# Designing a minibinder for a Bacillota polysaccharide deacetylase

The target is a polysaccharide deacetylase from Bacillota, possibly a single domain of it.

Target sequence: MQDSREKKQCLIFVRNNANDTADRIEAYAKKSGMKVVETIFNTDKKAVERLRYYIERDAIICVLVRDVVDISMELNEIKAVMTLAAEHGISINAESRGYEPALISYE

Starting binder sequence: SEEIREAIERGWERYGNDPDRMLARVEEELRRRGVSEERIRRIVRALKSQAPQLQDRIEAEAAAAQ

This is the structural model for those sequences.
């Protein structure tokens, strides 16, 4: 049961149809004590727009992905999302890199 | 927010090949602009998670262009 203090919130973003990936990342988020506000499957361009929406609302601490290439094949789009997230203090942590640096951060 | 975004973008543009230097320069610029140390710390933490990932993509794109 969640106590009166709110858990830190995260967003999961994965490729279309990547259900196994989503399950693994969801397990990591739960083990880390985070609440997953949504798991977005990258089905079309609206998925990245939805990702940007969550970043701009500034309610999450991180975006969890398998690898940043799953956000977009276009380097400029990856860079734009990363810049927007960093502007809001939101990390993008990739399974492919062990979710480094740790989200620790909660100190 | 536009000032913070510009500082981050400028850091990537000028020092993208050297993440440690990029982080240091972004931090200096944010401090110069009067951003609080707490906010700077959060931004730098986010950039630390991103910098190696972006470097890998930049290198991959450069290799593919050959």
């Amino acid at each position: 049961m969640q106590d009166s203090r709110e858990k830190k919130q995260c967003l999961i973003f994965v490729r279309n149809n990547a259900n196994d990936t989503a399950d693994r990342i969801e397990a990591y988020a739960k083990k880390s004590g985070m609440k997953v506000v949504e798991t977005i499957f990258n089905t079309d361009k609206k998925a990245v727009e939805r990702l940007r929406y969550y970043i701009e609302r500034d309610a999450i601490i991180c975006v969890l992905v398998r690898d940043v290439v799953d956000i977009s094949m276009e380097l400029n789009e990856i860079k734009a999302v990363m810049t927007l997230a960093a502007e809001h203090g939101i990390s993008i942590n990739a399974e492919s890199r062990g979710y480094e640096p740790a989200l620790i951060s909660y100190e | 927010s536009e000032e913070i975004r510009e500082a981050i973008e400028r850091g990537w543009e000028r020092y993208g090949n050297d993440p440690d230097r990029m982080l240091a320069r972004v931090e200096e610029e944010l401090r110069r602009r009067g951003v609080s140390e707490e906010r700077i710390r959060r931004i730098v933490r986010a950039l630390k998670s991103q910098a190696p990932q972006l470097q890998d993509r930049i290198e991959a794109e450069a290799a593919a262009a050959q």

All structures here are computed, so read every effect on binding as a prediction rather than a measurement.

## 1. A46I

With A46I in the binder's third helix, predicted affinity falls. The alanine sits against target A86, G89 and I90, and isoleucine keeps these while reaching S91. Extra contact does not help, perhaps because a branched side chain crowds the target's loop.

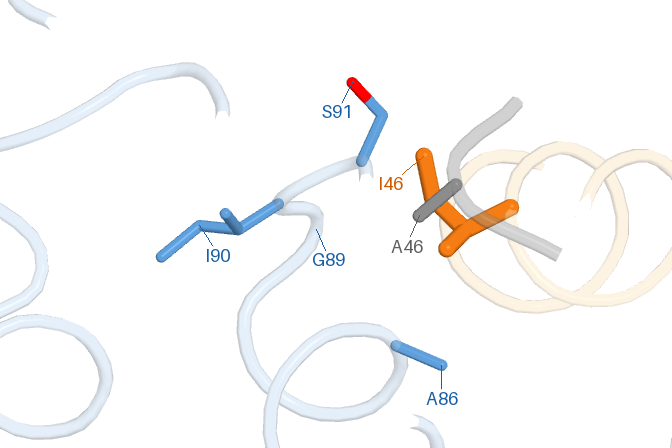
Binder substitution A46I near target A86, G89, I90 and S91, with the old side chain gray, the new one orange and target residues blue. Here and below, any dashes link polar atoms that lie close in one sampled model; the text follows the consensus of the predictions, so the two can differ.

## 2. R39E and R45L

Together, R39E and R45L underperform the parent in silico. Binder R39 hydrogen-bonds to the backbone of target E87, whereas glutamate finds no lasting partner. Position 45 only grazes the target, at S105 before and P101 and Y106 after. The lost bond is a plausible cause, but neither substitution is tested alone.

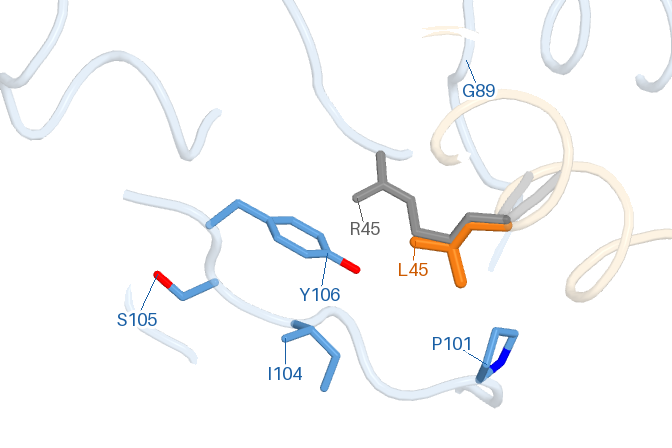
R45L near target G89, P101, S105 and Y106.

## 3. R57P

Computed binding drops sharply with R57P. The arginine rests against target V69, while the proline candidate cannot be placed reliably on the target. Proline lacks a backbone NH and may disrupt the third helix as well as removing that contact.

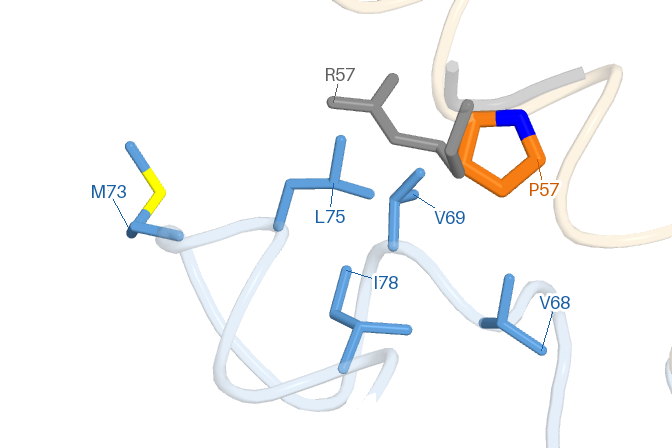
R57P near target V68, V69, L75 and I78.

## 4. L23I

L23I increases predicted affinity and becomes the parent. Neither side chain at this second-helix position makes sustained contact with the target, so the contacts do not explain the gain. A shift in the binder's internal packing is one possibility.

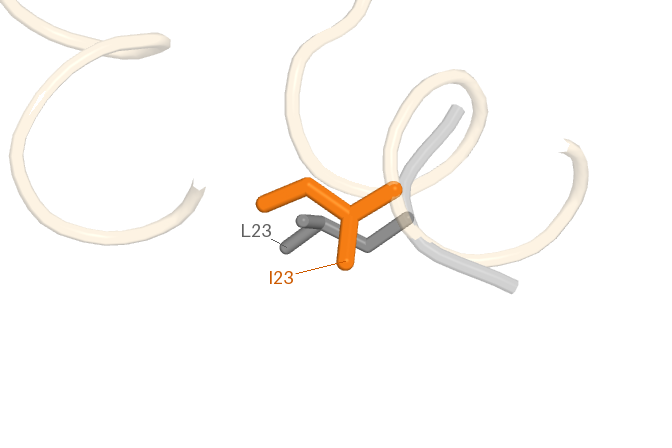
L23I, with no target residue close enough to show.

## 5. R45H and Q50R

Combining R45H with Q50R makes the modelled interaction much weaker, and the binding geometry becomes uncertain. In the parent, R45 only brushes the target, while Q50 lies against target M82 and I92 and hydrogen-bonds to the I90 backbone. A charge may be unwelcome in that nonpolar site, though the two effects cannot be separated.

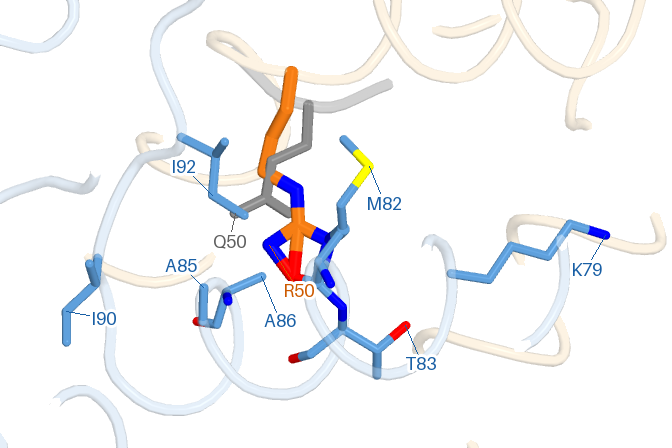
Q50R near target M82, A86, I90 and I92.

## 6. R57N

Predicted affinity falls steeply with R57N. Where arginine leans on target V69, asparagine only skims V68 and V69. The short, polar side chain probably cannot replace the hydrocarbon stretch that arginine offers these valines.

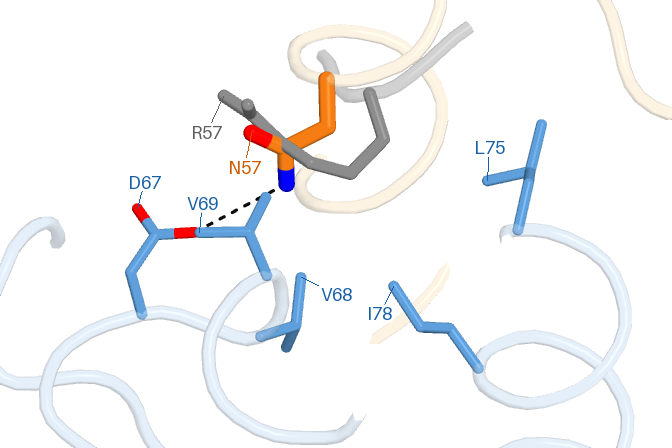
R57N near target D67, V68 and V69.

## 7. R5M and L47Y

The candidate carrying R5M and L47Y underperforms badly in silico and has no dependable docked structure. The substitutions remove a first-helix salt bridge from R5 to target E87 and put a large ring where L47 meets target A86. Lost charge pairing, crowding or both could be responsible.

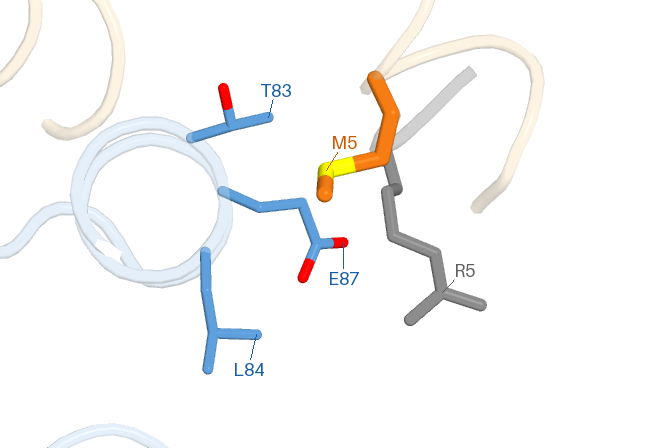
R5M near target T83, L84 and E87.

## 8. Q53F

With Q53F, computed binding goes down substantially. The glutamine touches target V68 and R97 and hydrogen-bonds to the backbone of I92, in a strand. Phenylalanine contacts V68 and M82 but cannot form that bond, and binder Q50 also loses its bond to the target I90 backbone. Nonpolar contact appears to be a poor trade for these polar anchors.

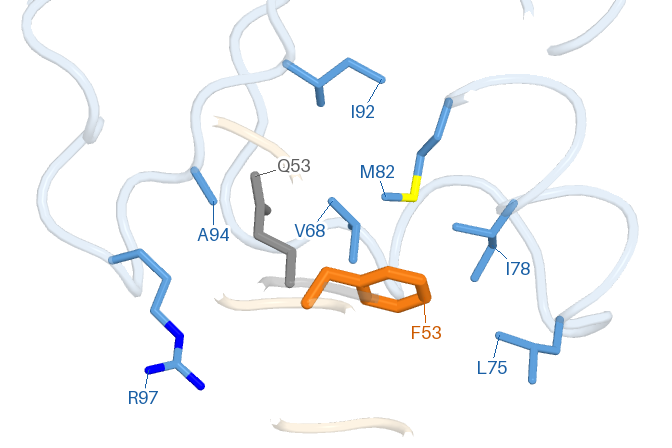
Q53F near target V68, M82, I92 and R97.

## 9. R57L

R57L decreases predicted affinity. Leucine trades the arginine's contact with target V69 for L75 and I78. It costs less than asparagine or proline, which suggests that a helix-friendly, nonpolar side chain does part of the job, while arginine's reach may still matter.

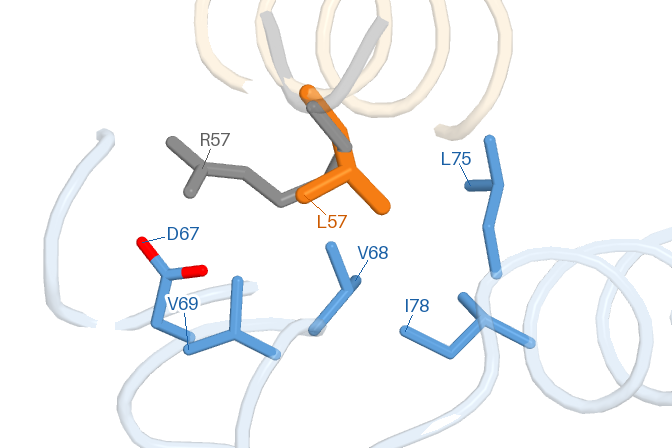
R57L near target V69, L75 and I78.

## 10. S49Y

The modelled interaction gets far weaker with S49Y. Serine nestles against target S91 and P101 and hydrogen-bonds to the I92 backbone. Tyrosine touches S91 and E100 but gives up the bond and P101, and binder A46 loses target I90. The ring is probably too large for this close approach to the strand.

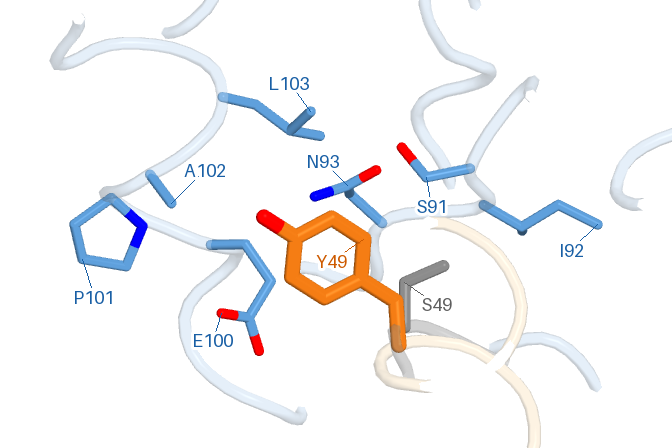
S49Y near target S91, I92, E100 and P101.

## 11. A46I

A46I, now on the parent containing L23I, again lowers predicted affinity. Isoleucine adds target S91 and L103 to the alanine's contacts, and binder R57 gains a hydrogen bond to the target M73 backbone. However, binder I8 loses target E87, and binder R42 loses its salt bridge to D58 and its hydrogen bond to the H88 backbone. Bulk here may shift the binder away from useful contacts elsewhere.

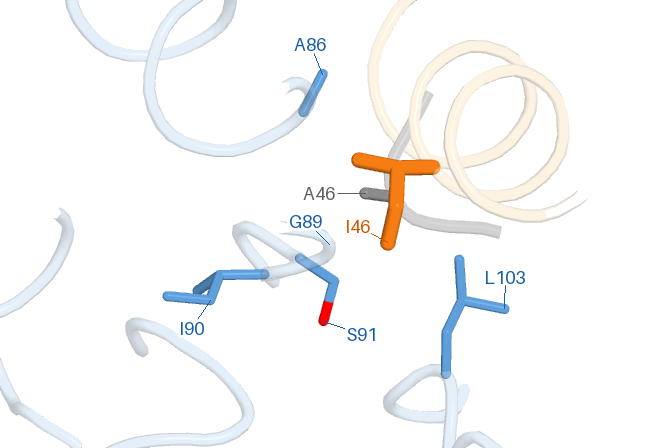
A46I near target A86, G89, I90, S91 and L103.

## 12. I8V

Computed binding goes down with I8V. From the first helix, isoleucine spans target T83, A86 and E87, whereas valine retains only T83. The shorter side chain likely leaves this face of the target helix less well covered.

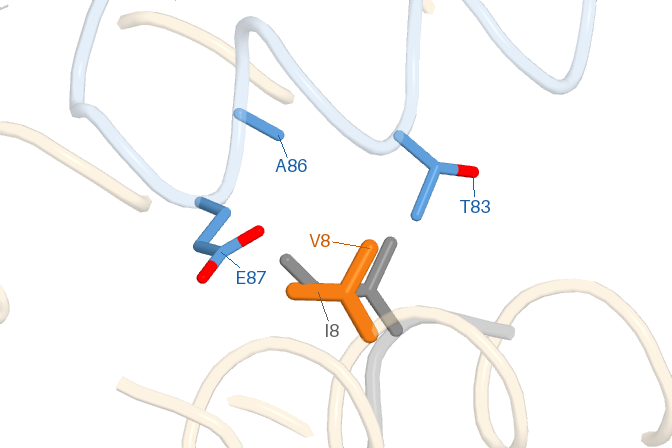
I8V near target T83, A86 and E87.

## 13. Q50L

Predicted affinity rises sharply with Q50L, which is carried forward. Leucine gives up the glutamine's hydrogen bond to the target I90 backbone, keeps M82 and I92, and adds A85 and A86. Binder A46 loses target A86, and binder Q53 loses V68. The site is lined with nonpolar side chains, so burying leucine there plausibly outweighs these losses.

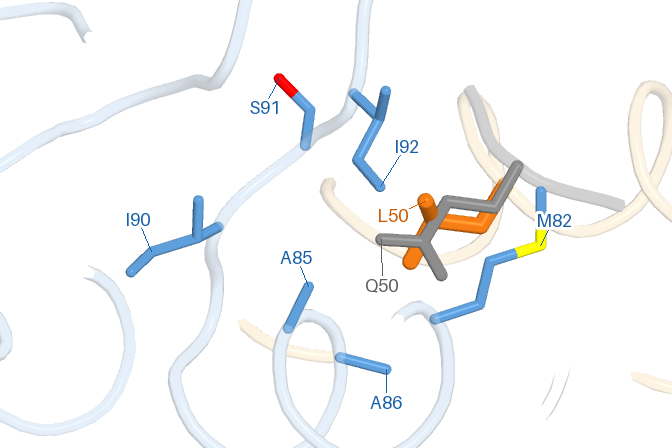
Q50L near target M82, A85, A86 and I92.

## 14. A24S

A24S leaves predicted affinity essentially unchanged, and the parent is retained. Neither alanine nor serine engages the target from this second-helix position, consistent with a small hydroxyl being tolerated away from the interface.

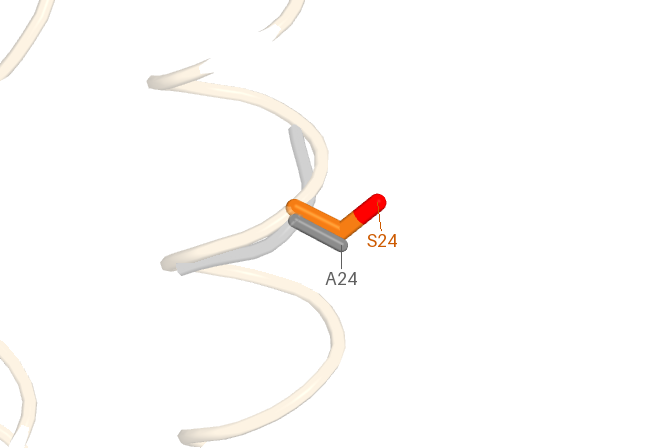
A24S, with no target residue near enough to draw.

## 15. A46M

With A46M, the modelled interaction weakens greatly. Beyond the alanine's contacts with target G89 and I90, methionine reaches A86, S91 and L103, while binder Q53 regains V68 and binder L54 picks up L75. Yet binder I8 loses target A86 and E87, and the salt bridge from binder R42 to target D58 breaks. Flexible methionine thus disturbs much the same contacts as branched isoleucine, pointing to size as the problem.

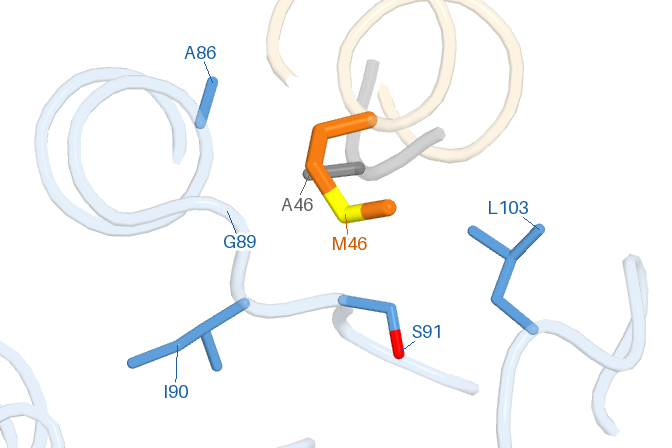
A46M near target A86, G89, I90, S91 and L103.

## 16. L54F and Q55A

The L54F and Q55A candidate outperforms the parent in silico and replaces it. Phenylalanine keeps the leucine's contacts with target K79 and M82 and adds L75, while position 55 stays off the interface. Binder W12 gains target M82 and binder I43 gains A86, although L50 loses A85 and I58 loses L75. The ring may cover this largely nonpolar helix face better, but the gain belongs to the pair, since alanine could also stabilize the binder's helix.

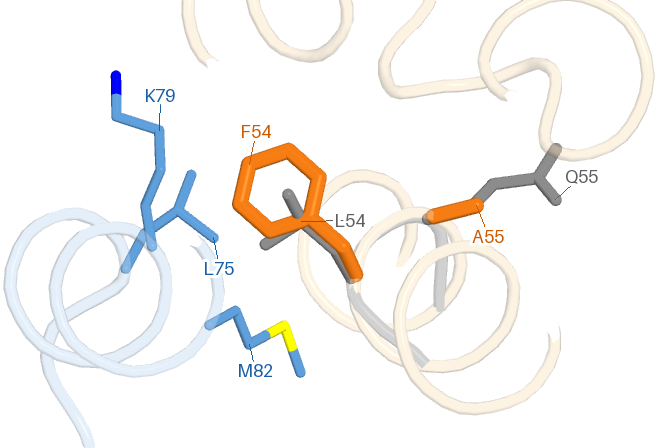
L54F, from the candidate also carrying Q55A, near target L75, K79 and M82.

## 17. S49E

Predicted affinity decreases with S49E. Like tyrosine, glutamate touches target S91 and E100 while losing the serine's contact with P101 and its hydrogen bond to the I92 backbone. Repulsion from E100 may contribute, but the shared loss of serine's close fit better accounts for both substitutions.

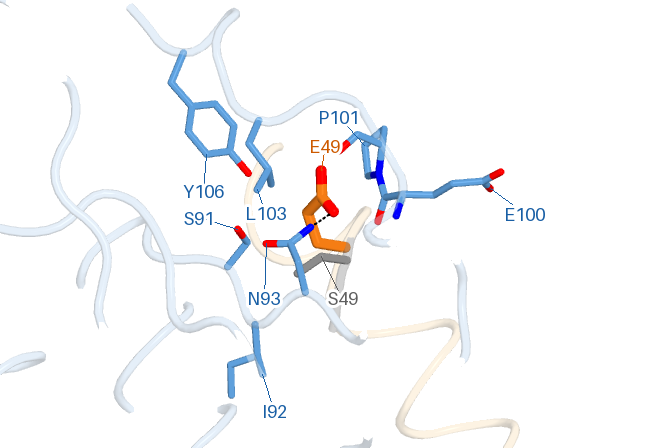
S49E near target S91, I92, E100 and P101.

## 18. A46K and Q53A

Pairing A46K with Q53A sends computed binding far down, with no reliable placement on the target. Lysine puts length and charge where alanine meets target G89 and I90. Q53A removes the side chain that bonds to the target I92 backbone and touches R97. Both positions proved sensitive earlier, so either substitution could account for the loss.

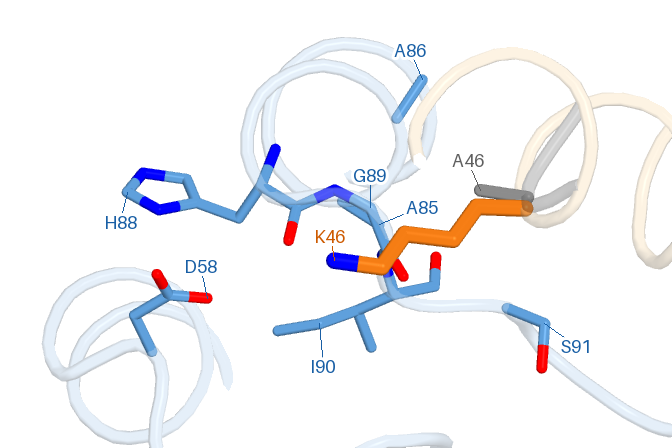
A46K, laid onto the parent's pose, near target D58, H88, G89 and I90.

## The resulting design

The best design is candidate 16, which carries L23I, Q50L, L54F and Q55A. Its predicted affinity is far above that of the starting binder, and its interface is modelled with confidence.

Final binder sequence: SEEIREAIERGWERYGNDPDRMIARVEEELRRRGVSEERIRRIVRALKSLAPQFADRIEAEAAAAQ

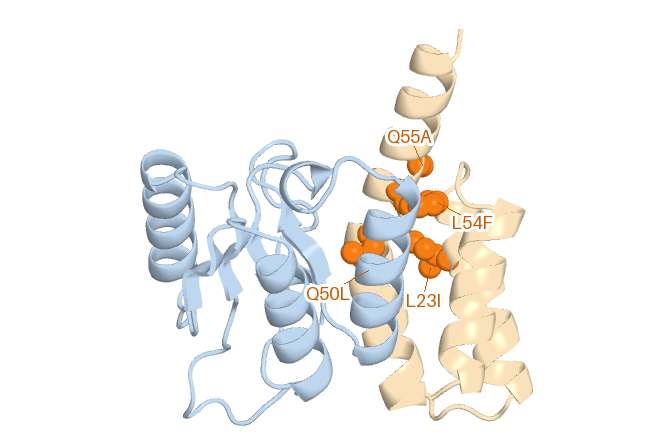
The final complex, with the target pale blue, the binder pale orange and the side chains that differ from the start as orange spheres.

## What this target wants

The predictions favor a nonpolar center on the binder's third helix. Leucine at 50, the largest computed gain, sits against target M82, A86 and I92. Phenylalanine at 54, favored together with alanine at 55, covers target L75, K79 and M82. Binder I43 and L47 add contact with target A86. From the first helix, W12 meets target K79, M82 and T83, and isoleucine at 8 is preferred to valine along T83, A86 and E87.

Around that center, the models favor polar side chains that fit closely. Binder S49 and Q53 both hydrogen-bond to the target I92 backbone, and arginine at 57, lying along target V68, V69 and I78, fares better than every replacement tried. Salt bridges from binder R42 to target D58 and from binder D56 to target R97 flank the interface, though neither position is tested directly.

The predictions argue against enlarging binder A46 or S49, putting an aromatic ring at 53, shortening 8 or 57, and placing proline at 57. Added contacts alone are a poor guide: larger residues at 46 touch more of the target, yet predicted affinity falls.